The target is a protein containing a peptidase S24/S26A/S26B/S26C domain. Its site spanned several strands, neighbouring loops and a short helical stretch, and the binder was a 65-residue, three-helix miniprotein. All structures and binding outcomes here came from computation, and none from measurement.

Target sequence: MTNSNESGNFQQIDPYDFIMVPMLKRLQLGINNFSRSNIAEYIKIWHPSKLLKSDVTFAYQCTNDNLSPTVQDGDIMLIHPQNHAAIGNIVLFRTPIEIAFGKVIKTKVSVGIKNKVLEWQPGKNQDLGIIGKVVSVRRTF

Starting binder: QDEDEDENERFVRFFARQGRRGLESYLDFLILRLEVYEEDGSESSKRRVRRIRRRIAAVIRALRQ

Predicted structure:
Amino acid sequence: MTNSNESGNFQQIDPYDFIMVPMLKRLQLGINNFSRSNIAEYIKIWHPSKLLKSDVTFAYQCTNDNLSPTVQDGDIMLIHPQNHAAIGNIVLFRTPIEIAFGKVIKTKVSVGIKNKVLEWQPGKNQDLGIIGKVVSVRRTF
Amino acid sequence: QDEDEDENERFVRFFARQGRRGLESYLDFLILRLEVYEEDGSESSKRRVRRIRRRIAAVIRALRQ
């Protein structure tokens, strides 16, 4: 009895653990997206999942229907900085002319990224341009 | 913990792919988070502050190279 209680107590998740995720106002080529002036607010997330505990995640509120119905206008996307993703993942990526969100797809040639208004296929020997993976979506009704 | 140092190196490399400006942006990101947790002051936030300071040190080392 006593031993199991001590073991269980030392292995419990901290009930007060949280992270503060900065929500960006804009995502644009050619600017420092992490400047103080580009932070709209911080989102407190209690009991963060294992990935979110890295505390490098940032947020962005979706402003269009390009990823609907999976991500809808007004949804808050949590983005983990990384350059890899699997087929079906929703990613933040850059092309020579823009930063955008899209779903990683298998094409007849290789792998690309698309949404309702954009289909991106990198050139030979060019990566997908992924700069983050959408790991969670928060929706307030 | 040992996972923190591996993670620190991974993110340094990730942001460094965009050159020195990428590392400088990551430093700004870390400083912003540090300030938020320092203002909060809870025990959870104090653990975050220590972790973030180690990450900042790793970024500064990379910027000096």

Initially, binder helix 1 lay along target residues 80 to 83, helix 2 crossed target Met20, Pro22 and Phe34, and helix 3 reached toward target Asp17, Lys53 and Ser54. Each mutant was compared with the incumbent, the best design up to that point. Substituted residues always belong to the binder, and their contact partners to the target.

## Mutant 1

F11E, F29L, L32M and S42K came together. Phe11 had rested against target Val56 and His80, Phe29 against Pro22, Phe34 and Val56, and Leu32 against Arg36 and Ile39, while Ser42 grazed Phe18. The predicted effect was strongly negative. Glu11 hydrogen-bonded to Ser54 and His80 but lost the ring's packing against His80. Leu29 met Phe34 and Phe58, Met32 kept its partners, and Lys42 paired with Asp17. Placing a charge beside hydrophobic Val56 may have been costly, though no substitution was isolated.

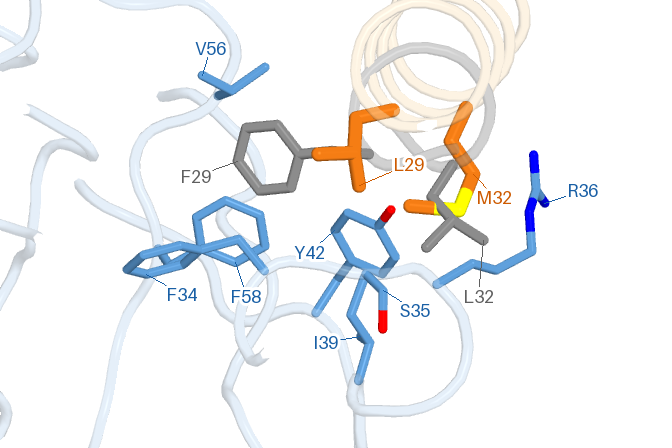
F29L and L32M near target Phe34, Arg36, Ile39 and Phe58, with old side chains gray, new ones orange and target residues blue. These views use one predicted model apiece and draw its polar contacts as dashes; only those that persist from model to model count as bonds in the text.

## Mutant 2

F14W enlarged a ring that touched target Pro81, Gln82, Asn83 and Ile131. R48K shortened a side chain that engaged Asp17 and the Lys53 backbone. The mutant was far inferior by the score, and its placement was uncertain. Tryptophan may have been too bulky, or lysine a poor stand-in for arginine's several hydrogen-bond donors.

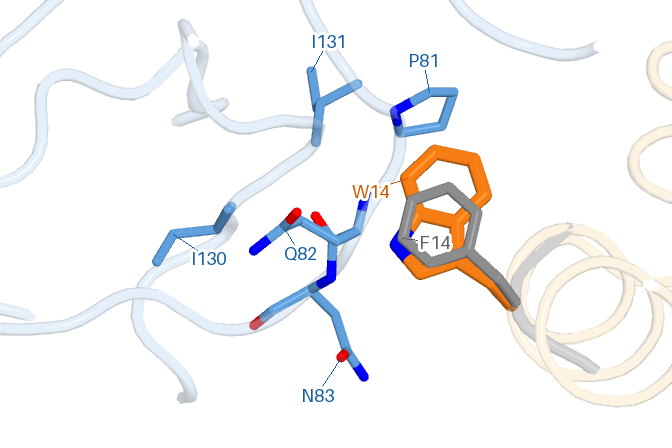
F14W beside target Pro81, Gln82, Asn83 and Ile131.

## Mutant 3

E7L, S25L, R47A and R55K altered Glu7's contact with target Ser54, Ser25's hydrogen bond to Asn32, Arg47's salt bridges to Asp14 and Asp17, and Arg55's bond to the Ser54 backbone. Together they had a large negative predicted effect. No reliable complex emerged, so the cumulative loss of polar contacts was only a plausible explanation.

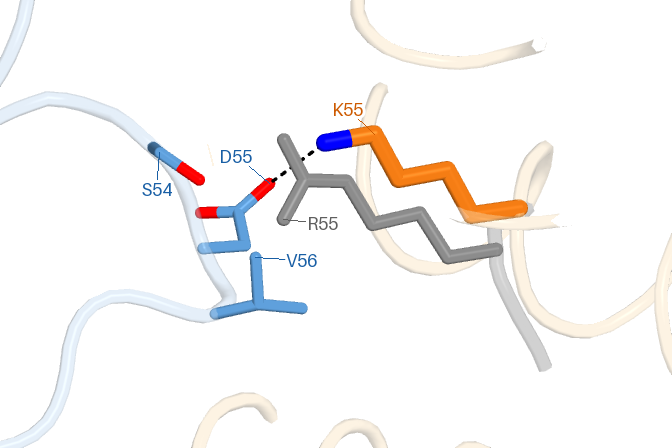
R55K beside target Ser54, Asp55 and Val56.

## Mutant 4

F11Y added a hydroxyl to the ring against target Val56 and His80, and F14V shrank the residue against Pro81, Gln82, Asn83 and Ile131. This pair was superior by the score and became the incumbent. Tyr11 kept its packing, extended it to Ser54, and hydrogen-bonded to Ser54 and His80. Val14 gave up only Ile131. Tyrosine probably suited a patch that was part hydrophobic and part polar, although the smaller valine may also have helped.

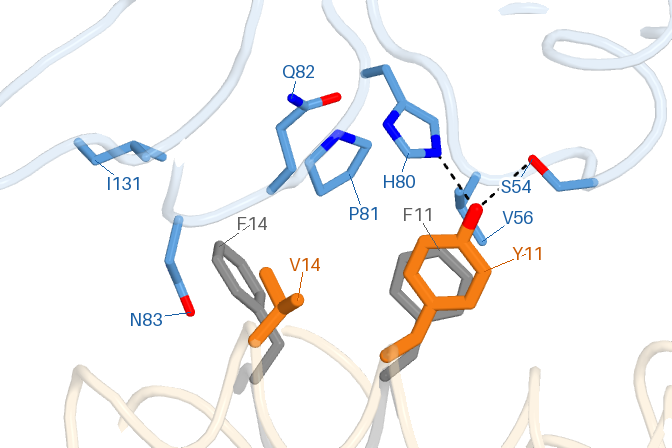
F11Y and F14V among target Ser54, Val56, His80, Pro81 and Asn83.

## Mutant 5

Phe29, now touching target Pro22, Phe34, Val56 and Phe58, received F29Y, while E35D shortened the partner of target Arg36. The predicted effect was neutral, and the incumbent stayed. Tyr29 lost Phe58 but bonded to the backbone of Val56 and Thr57, and Asp35 preserved the salt bridge. Gains and losses may have cancelled.

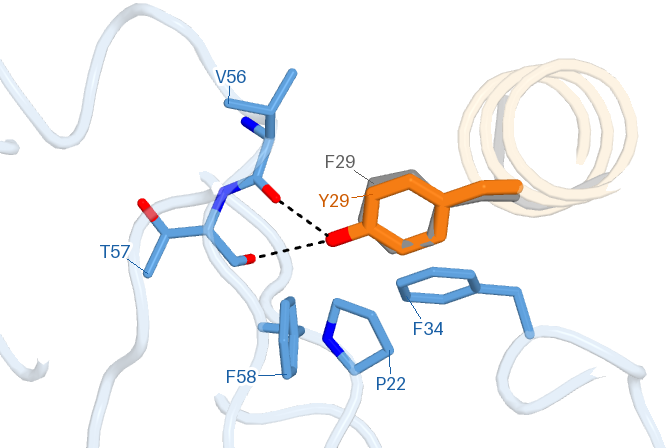
F29Y near target Pro22, Phe34, Val56, Thr57 and Phe58.

## Mutant 6

Y11F removed the hydroxyl that bonded to target Ser54 and His80, and V14L enlarged the residue against Pro81, Gln82 and Asn83. By the score, the result was much inferior. Phe11 retained only its packing with Val56 and His80, while Leu14 reached nothing new. This supported a role for the hydroxyl, without excluding a preference for small size at position 14.

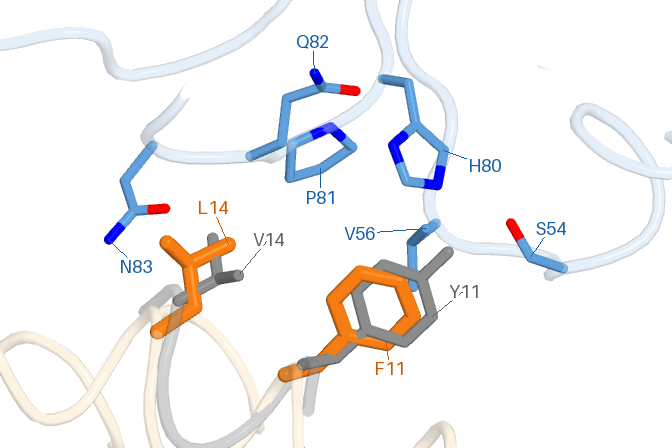
Y11F and V14L near target Ser54, Val56, His80 and Pro81.

## Mutant 7

This mutant combined R33L, Y37V, R47E and R48N. Arg33 had bonded to the backbone of target Met20, Asp55 and Thr57, and Tyr37 to the Met20 backbone and the Asp55 side chain. Arg47 and Arg48 had paired with Asp14 and Asp17, respectively. The predicted effect was severely negative, with no dependable binding geometry. Leucine and valine side chains cannot hydrogen-bond, and removing three arginines probably also hurt against this acidic surface.

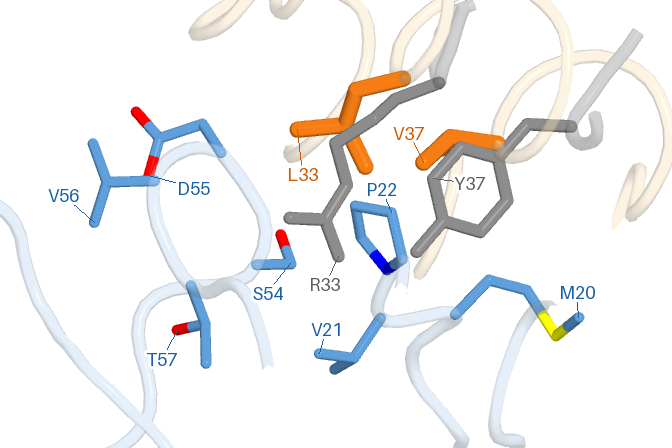
R33L and Y37V beside target Met20, Asp55 and Thr57.

## Mutant 8

S25D replaced a hydrogen-bond partner of target Asn32, and Y26W enlarged a ring that only brushed Val56. The mutant was level with the incumbent by the score and was not kept. Asp25 still bonded to Asn32, and Trp26 settled against Phe34 and Val56. However, binder Asp28 lost its bond to Asn32 and binder Phe29 left Val56, suggesting that contacts were mostly redistributed.

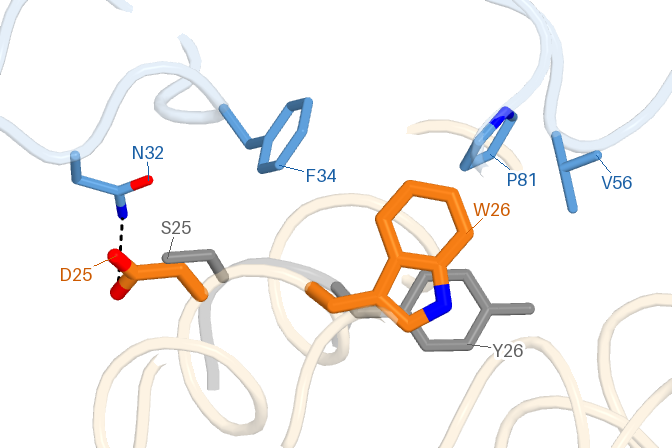
S25D and Y26W near target Asn32, Phe34 and Val56.

## Mutant 9

R10K, S25R, Y26K and S42D changed peripheral positions. Arg10 had no consistent partner, Ser25 bonded to target Asn32, and Tyr26 and Ser42 lightly touched Val56 and Phe18. A large negative effect was predicted, and the model could not place the binder with confidence. The sparse original contacts did not explain this, though new charges near hydrophobic Phe34 and Val56 might have been unwelcome.

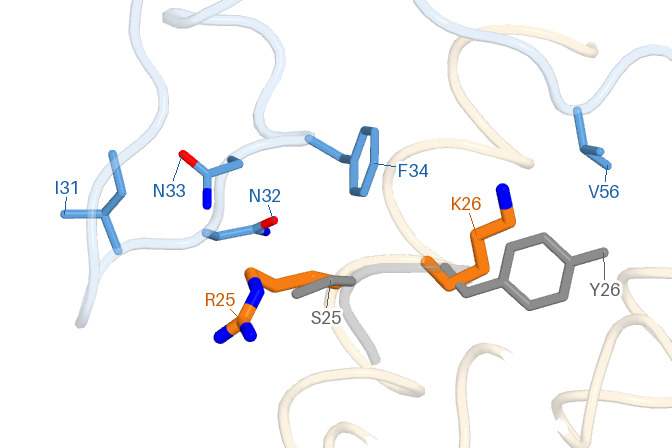
S25R and Y26K near target Asn32, Phe34 and Val56, with the mutant laid onto the earlier design's pose.

## Mutant 10

R17Q, Q18E, F29T and R51E were tried next. Arg17 had paired with target Asp127, Gln18 had bonded to Arg94, Phe29 had filled the patch around Phe34 and Val56, and Arg51 had bonded to the Lys53 backbone. The mutant proved far inferior by the score. Gln17 and Glu18 made only glancing contacts, Thr29 touched just Ser35 and Phe58, and Glu51 bonded to Ser54. Losing both a salt bridge and hydrophobic bulk probably outweighed the new contacts.

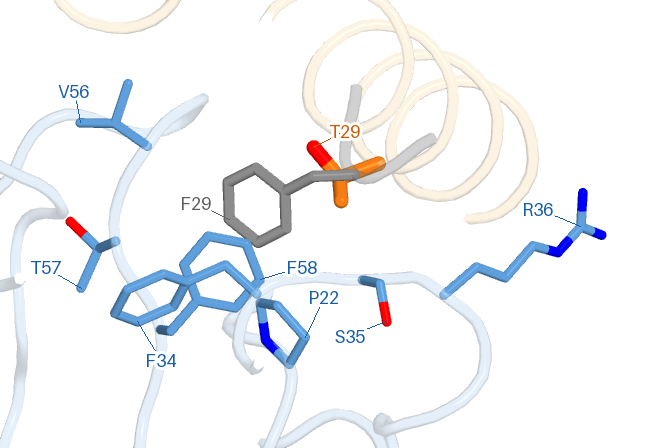
F29T near target Pro22, Phe34, Ser35, Val56 and Phe58.

## Mutant 11

R17E reversed the charge facing target Asp127, and R55A removed the side chain bonded to the Ser54 backbone. Their predicted effect was sharply negative. Glu17 hydrogen-bonded to Asn83 but sat close to the like-charged Asp127, and Ala55 had no lasting contact. Binder Arg33 and Tyr37 also lost polar interactions with Asp55. Repulsion and a loosened helix 3 could both have contributed.

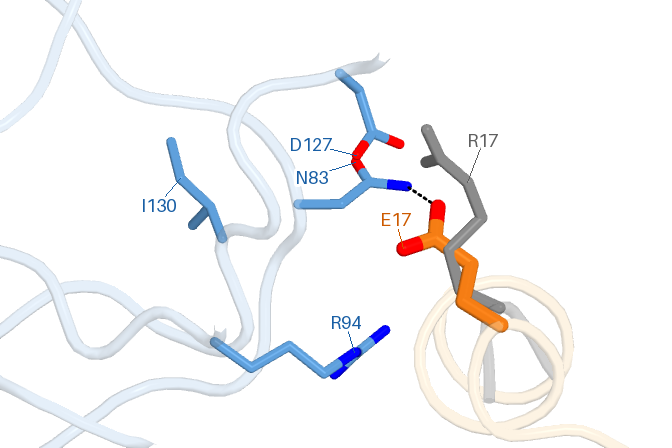
R17E near target Asn83, Arg94 and Asp127.

## Mutant 12

R17L, D28M, Y37G and S42L replaced Arg17's salt bridge to target Asp127, Asp28's bond to Asn32, Tyr37's contacts with Ile19, Met20 and Asp55, and Ser42's faint contact with Phe18. The score marked this mutant as greatly inferior, and its docking was unresolved. Glycine was one likely contributor, since it removes the whole side chain and tends to destabilize helices.

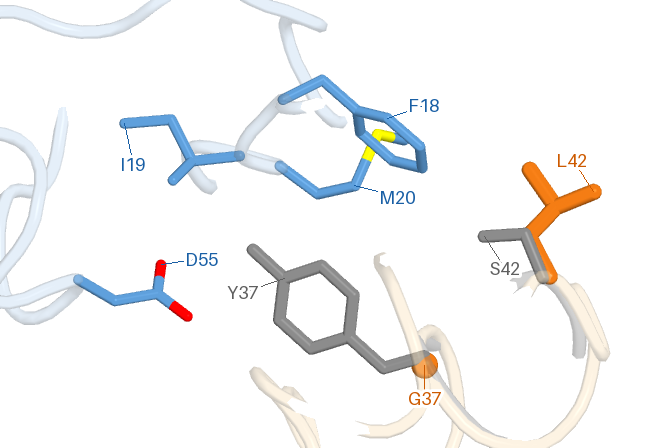
Y37G and S42L near target Phe18, Ile19, Met20 and Asp55, with the mutant laid onto the earlier design's pose.

## Mutant 13

R17V and Y26S shortened Arg17, which touched target Asn83 and Asp127, and Tyr26, which skimmed Val56. The predicted effect was heavily negative. Neither new residue held a contact, and binder Tyr11 lost its hold on His80. Arg17 again appeared to be an anchor, but it was never changed alone, and the tyrosine ring may have mattered too.

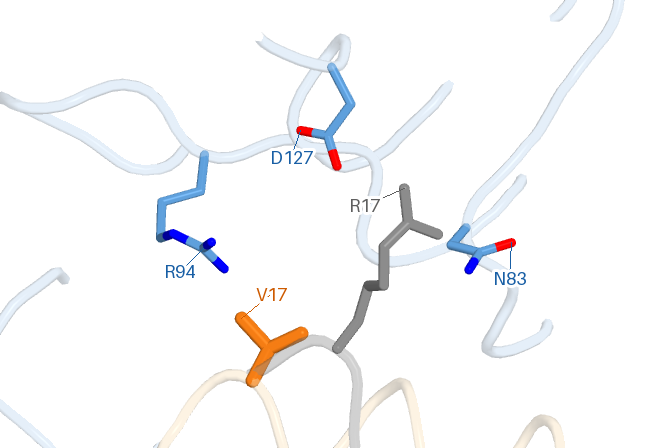
R17V near target Asn83, Arg94 and Asp127.

## Mutant 14

D28Q, V36A, D40E and I52T came together. Asp28 had bonded to target Asn32 and Val36 had lain against Met20 and Tyr42, while Asp40 and Ile52 had grazed Phe18 and Asp55. The predicted effect was negligible, so the incumbent remained. Gln28 lost the bond, Ala36 kept both partners, and Thr52 stayed marginal. Glu40 reached Phe18 and Met20 and formed a salt bridge with Lys44, perhaps offsetting the losses.

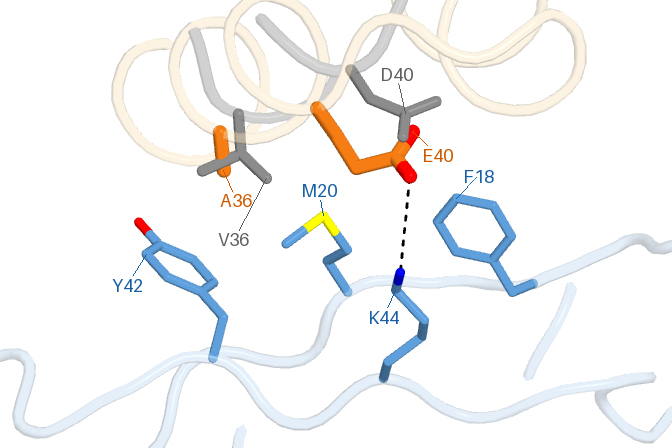
V36A and D40E near target Phe18, Met20, Tyr42 and Lys44.

## Mutant 15

F15W and V36F enlarged Phe15, which touched target Phe34 and Pro81, and Val36, which touched Met20 and Tyr42. The pair was inferior by a wide margin in the score, and no trustworthy arrangement was found. At least one site probably lacked room, consistent with the earlier tolerance of alanine at position 36.

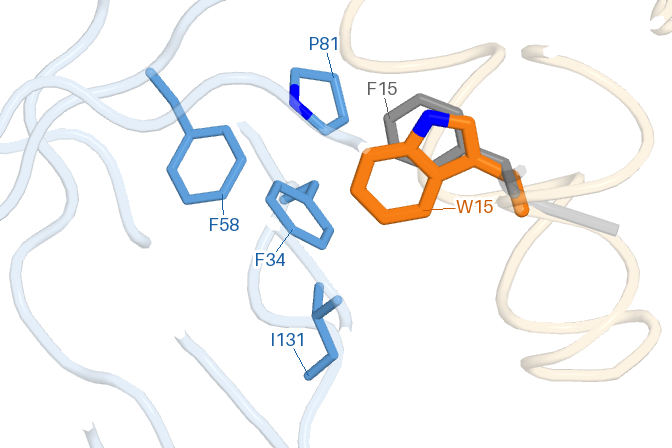
F15W near target Phe34, Phe58, Pro81 and Ile131.

## Mutant 16

The substitutions were E7P, Y11P, R13Y and R47Q. Glu7 and Arg13 had lightly touched target Ser54 and Asn83, Tyr11 had engaged Ser54, Val56 and His80, and Arg47 had paired with Asp14. The prediction showed a large negative effect. Pro7 gained contacts with Leu51, Ser54 and His80, but Pro11 kept only Val56, Tyr13 stayed marginal and Gln47 disengaged. The prolines probably distorted helix 1, compounding the loss of the tyrosine.

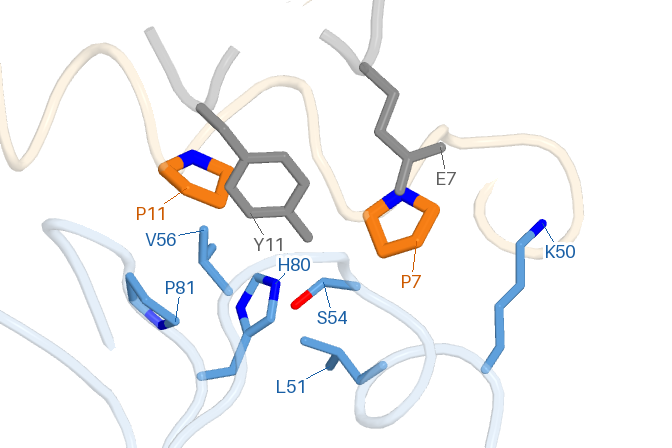
Y11P and E7P near target Leu51, Ser54, Val56 and His80.

## Mutant 17

This mutant carried D6R, F29L, R33H and S44H. Asp6 had no regular partner, and Phe29 touched target Pro22, Phe34, Val56 and Phe58. Arg33 formed backbone hydrogen bonds and a salt bridge with Asp55, while Ser44 bonded to Asp17. The predicted effect was positive, and all four were carried forward.

Arg6 made no steady contact, and Leu29 kept every partner except Pro22. His33 gave up the salt bridge but still bonded to the backbone of Met20 and Thr57, and it lay against Pro22, Asp55 and Val56. His44 both packed against Tyr16 and Phe18 and bonded to their backbone. The histidines plausibly helped by combining ring packing with hydrogen bonding, though neither was isolated. Leucine at 29 had also appeared in the much inferior mutant 1, so it did not guarantee a gain.

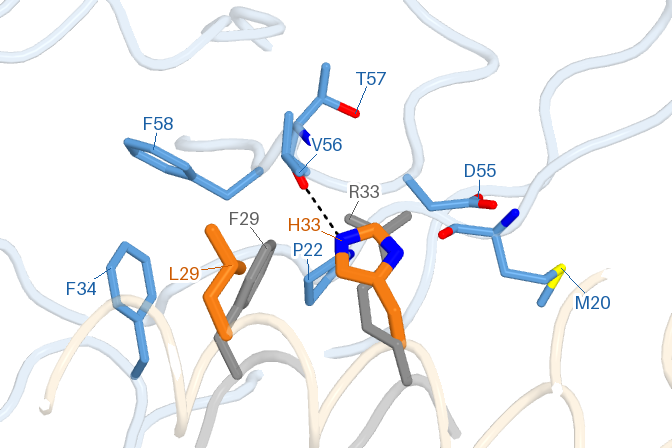
R33H and F29L among target Met20, Pro22, Phe34, Asp55, Val56 and Thr57.

Mutant 17 was the best design overall. It carried D6R, F11Y, F14V, F29L, R33H and S44H, was far superior to the start by the score, and had a confidently predicted interface.

Final binder: QDEDERENERYVRVFARQGRRGLESYLDLLILHLEVYEEDGSEHSKRRVRRIRRRIAAVIRALRQ

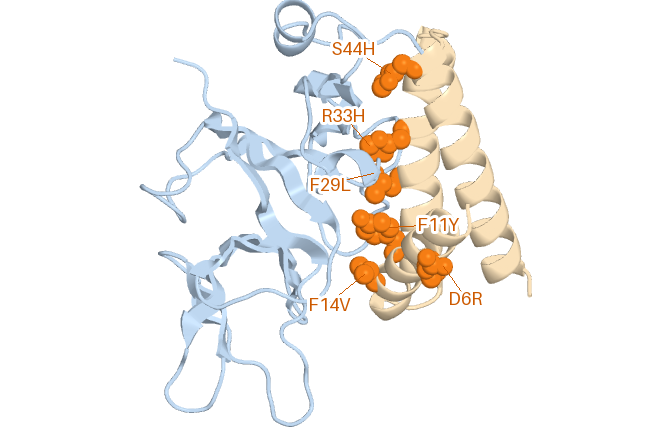
The whole final complex, with the target pale blue, the binder pale orange and side chains that differ from the start as orange spheres.

Because substitutions always came in groups, the preferences at single positions remained inferences. On binder helix 1, the predictions favored tyrosine at 11 for target Ser54, Val56 and His80, compact valine at 14 and phenylalanine at 15 beside target Pro81, and arginine at 17 opposite target Asp127.

On helix 2, they favored a sizeable hydrophobic residue at 29 for target Phe34 and Val56, with a ring at 26 and leucine at 32 nearby, and a small residue at 36. Binder positions 33 and 37 were best served by histidine and tyrosine, which could pack while bonding to the target backbone. On helix 3, the best model used histidine at 44 against target Tyr16 and Phe18, and arginines at 48, 51 and 55 along target Lys53 to Asp55.

The predictions disfavored combinations that added bulk at binder positions 14, 15 or 36, put prolines in helix 1, replaced Arg17 or the arginines at 48, 51 and 55, or removed the hydrogen-bonding groups at 11, 33 and 37.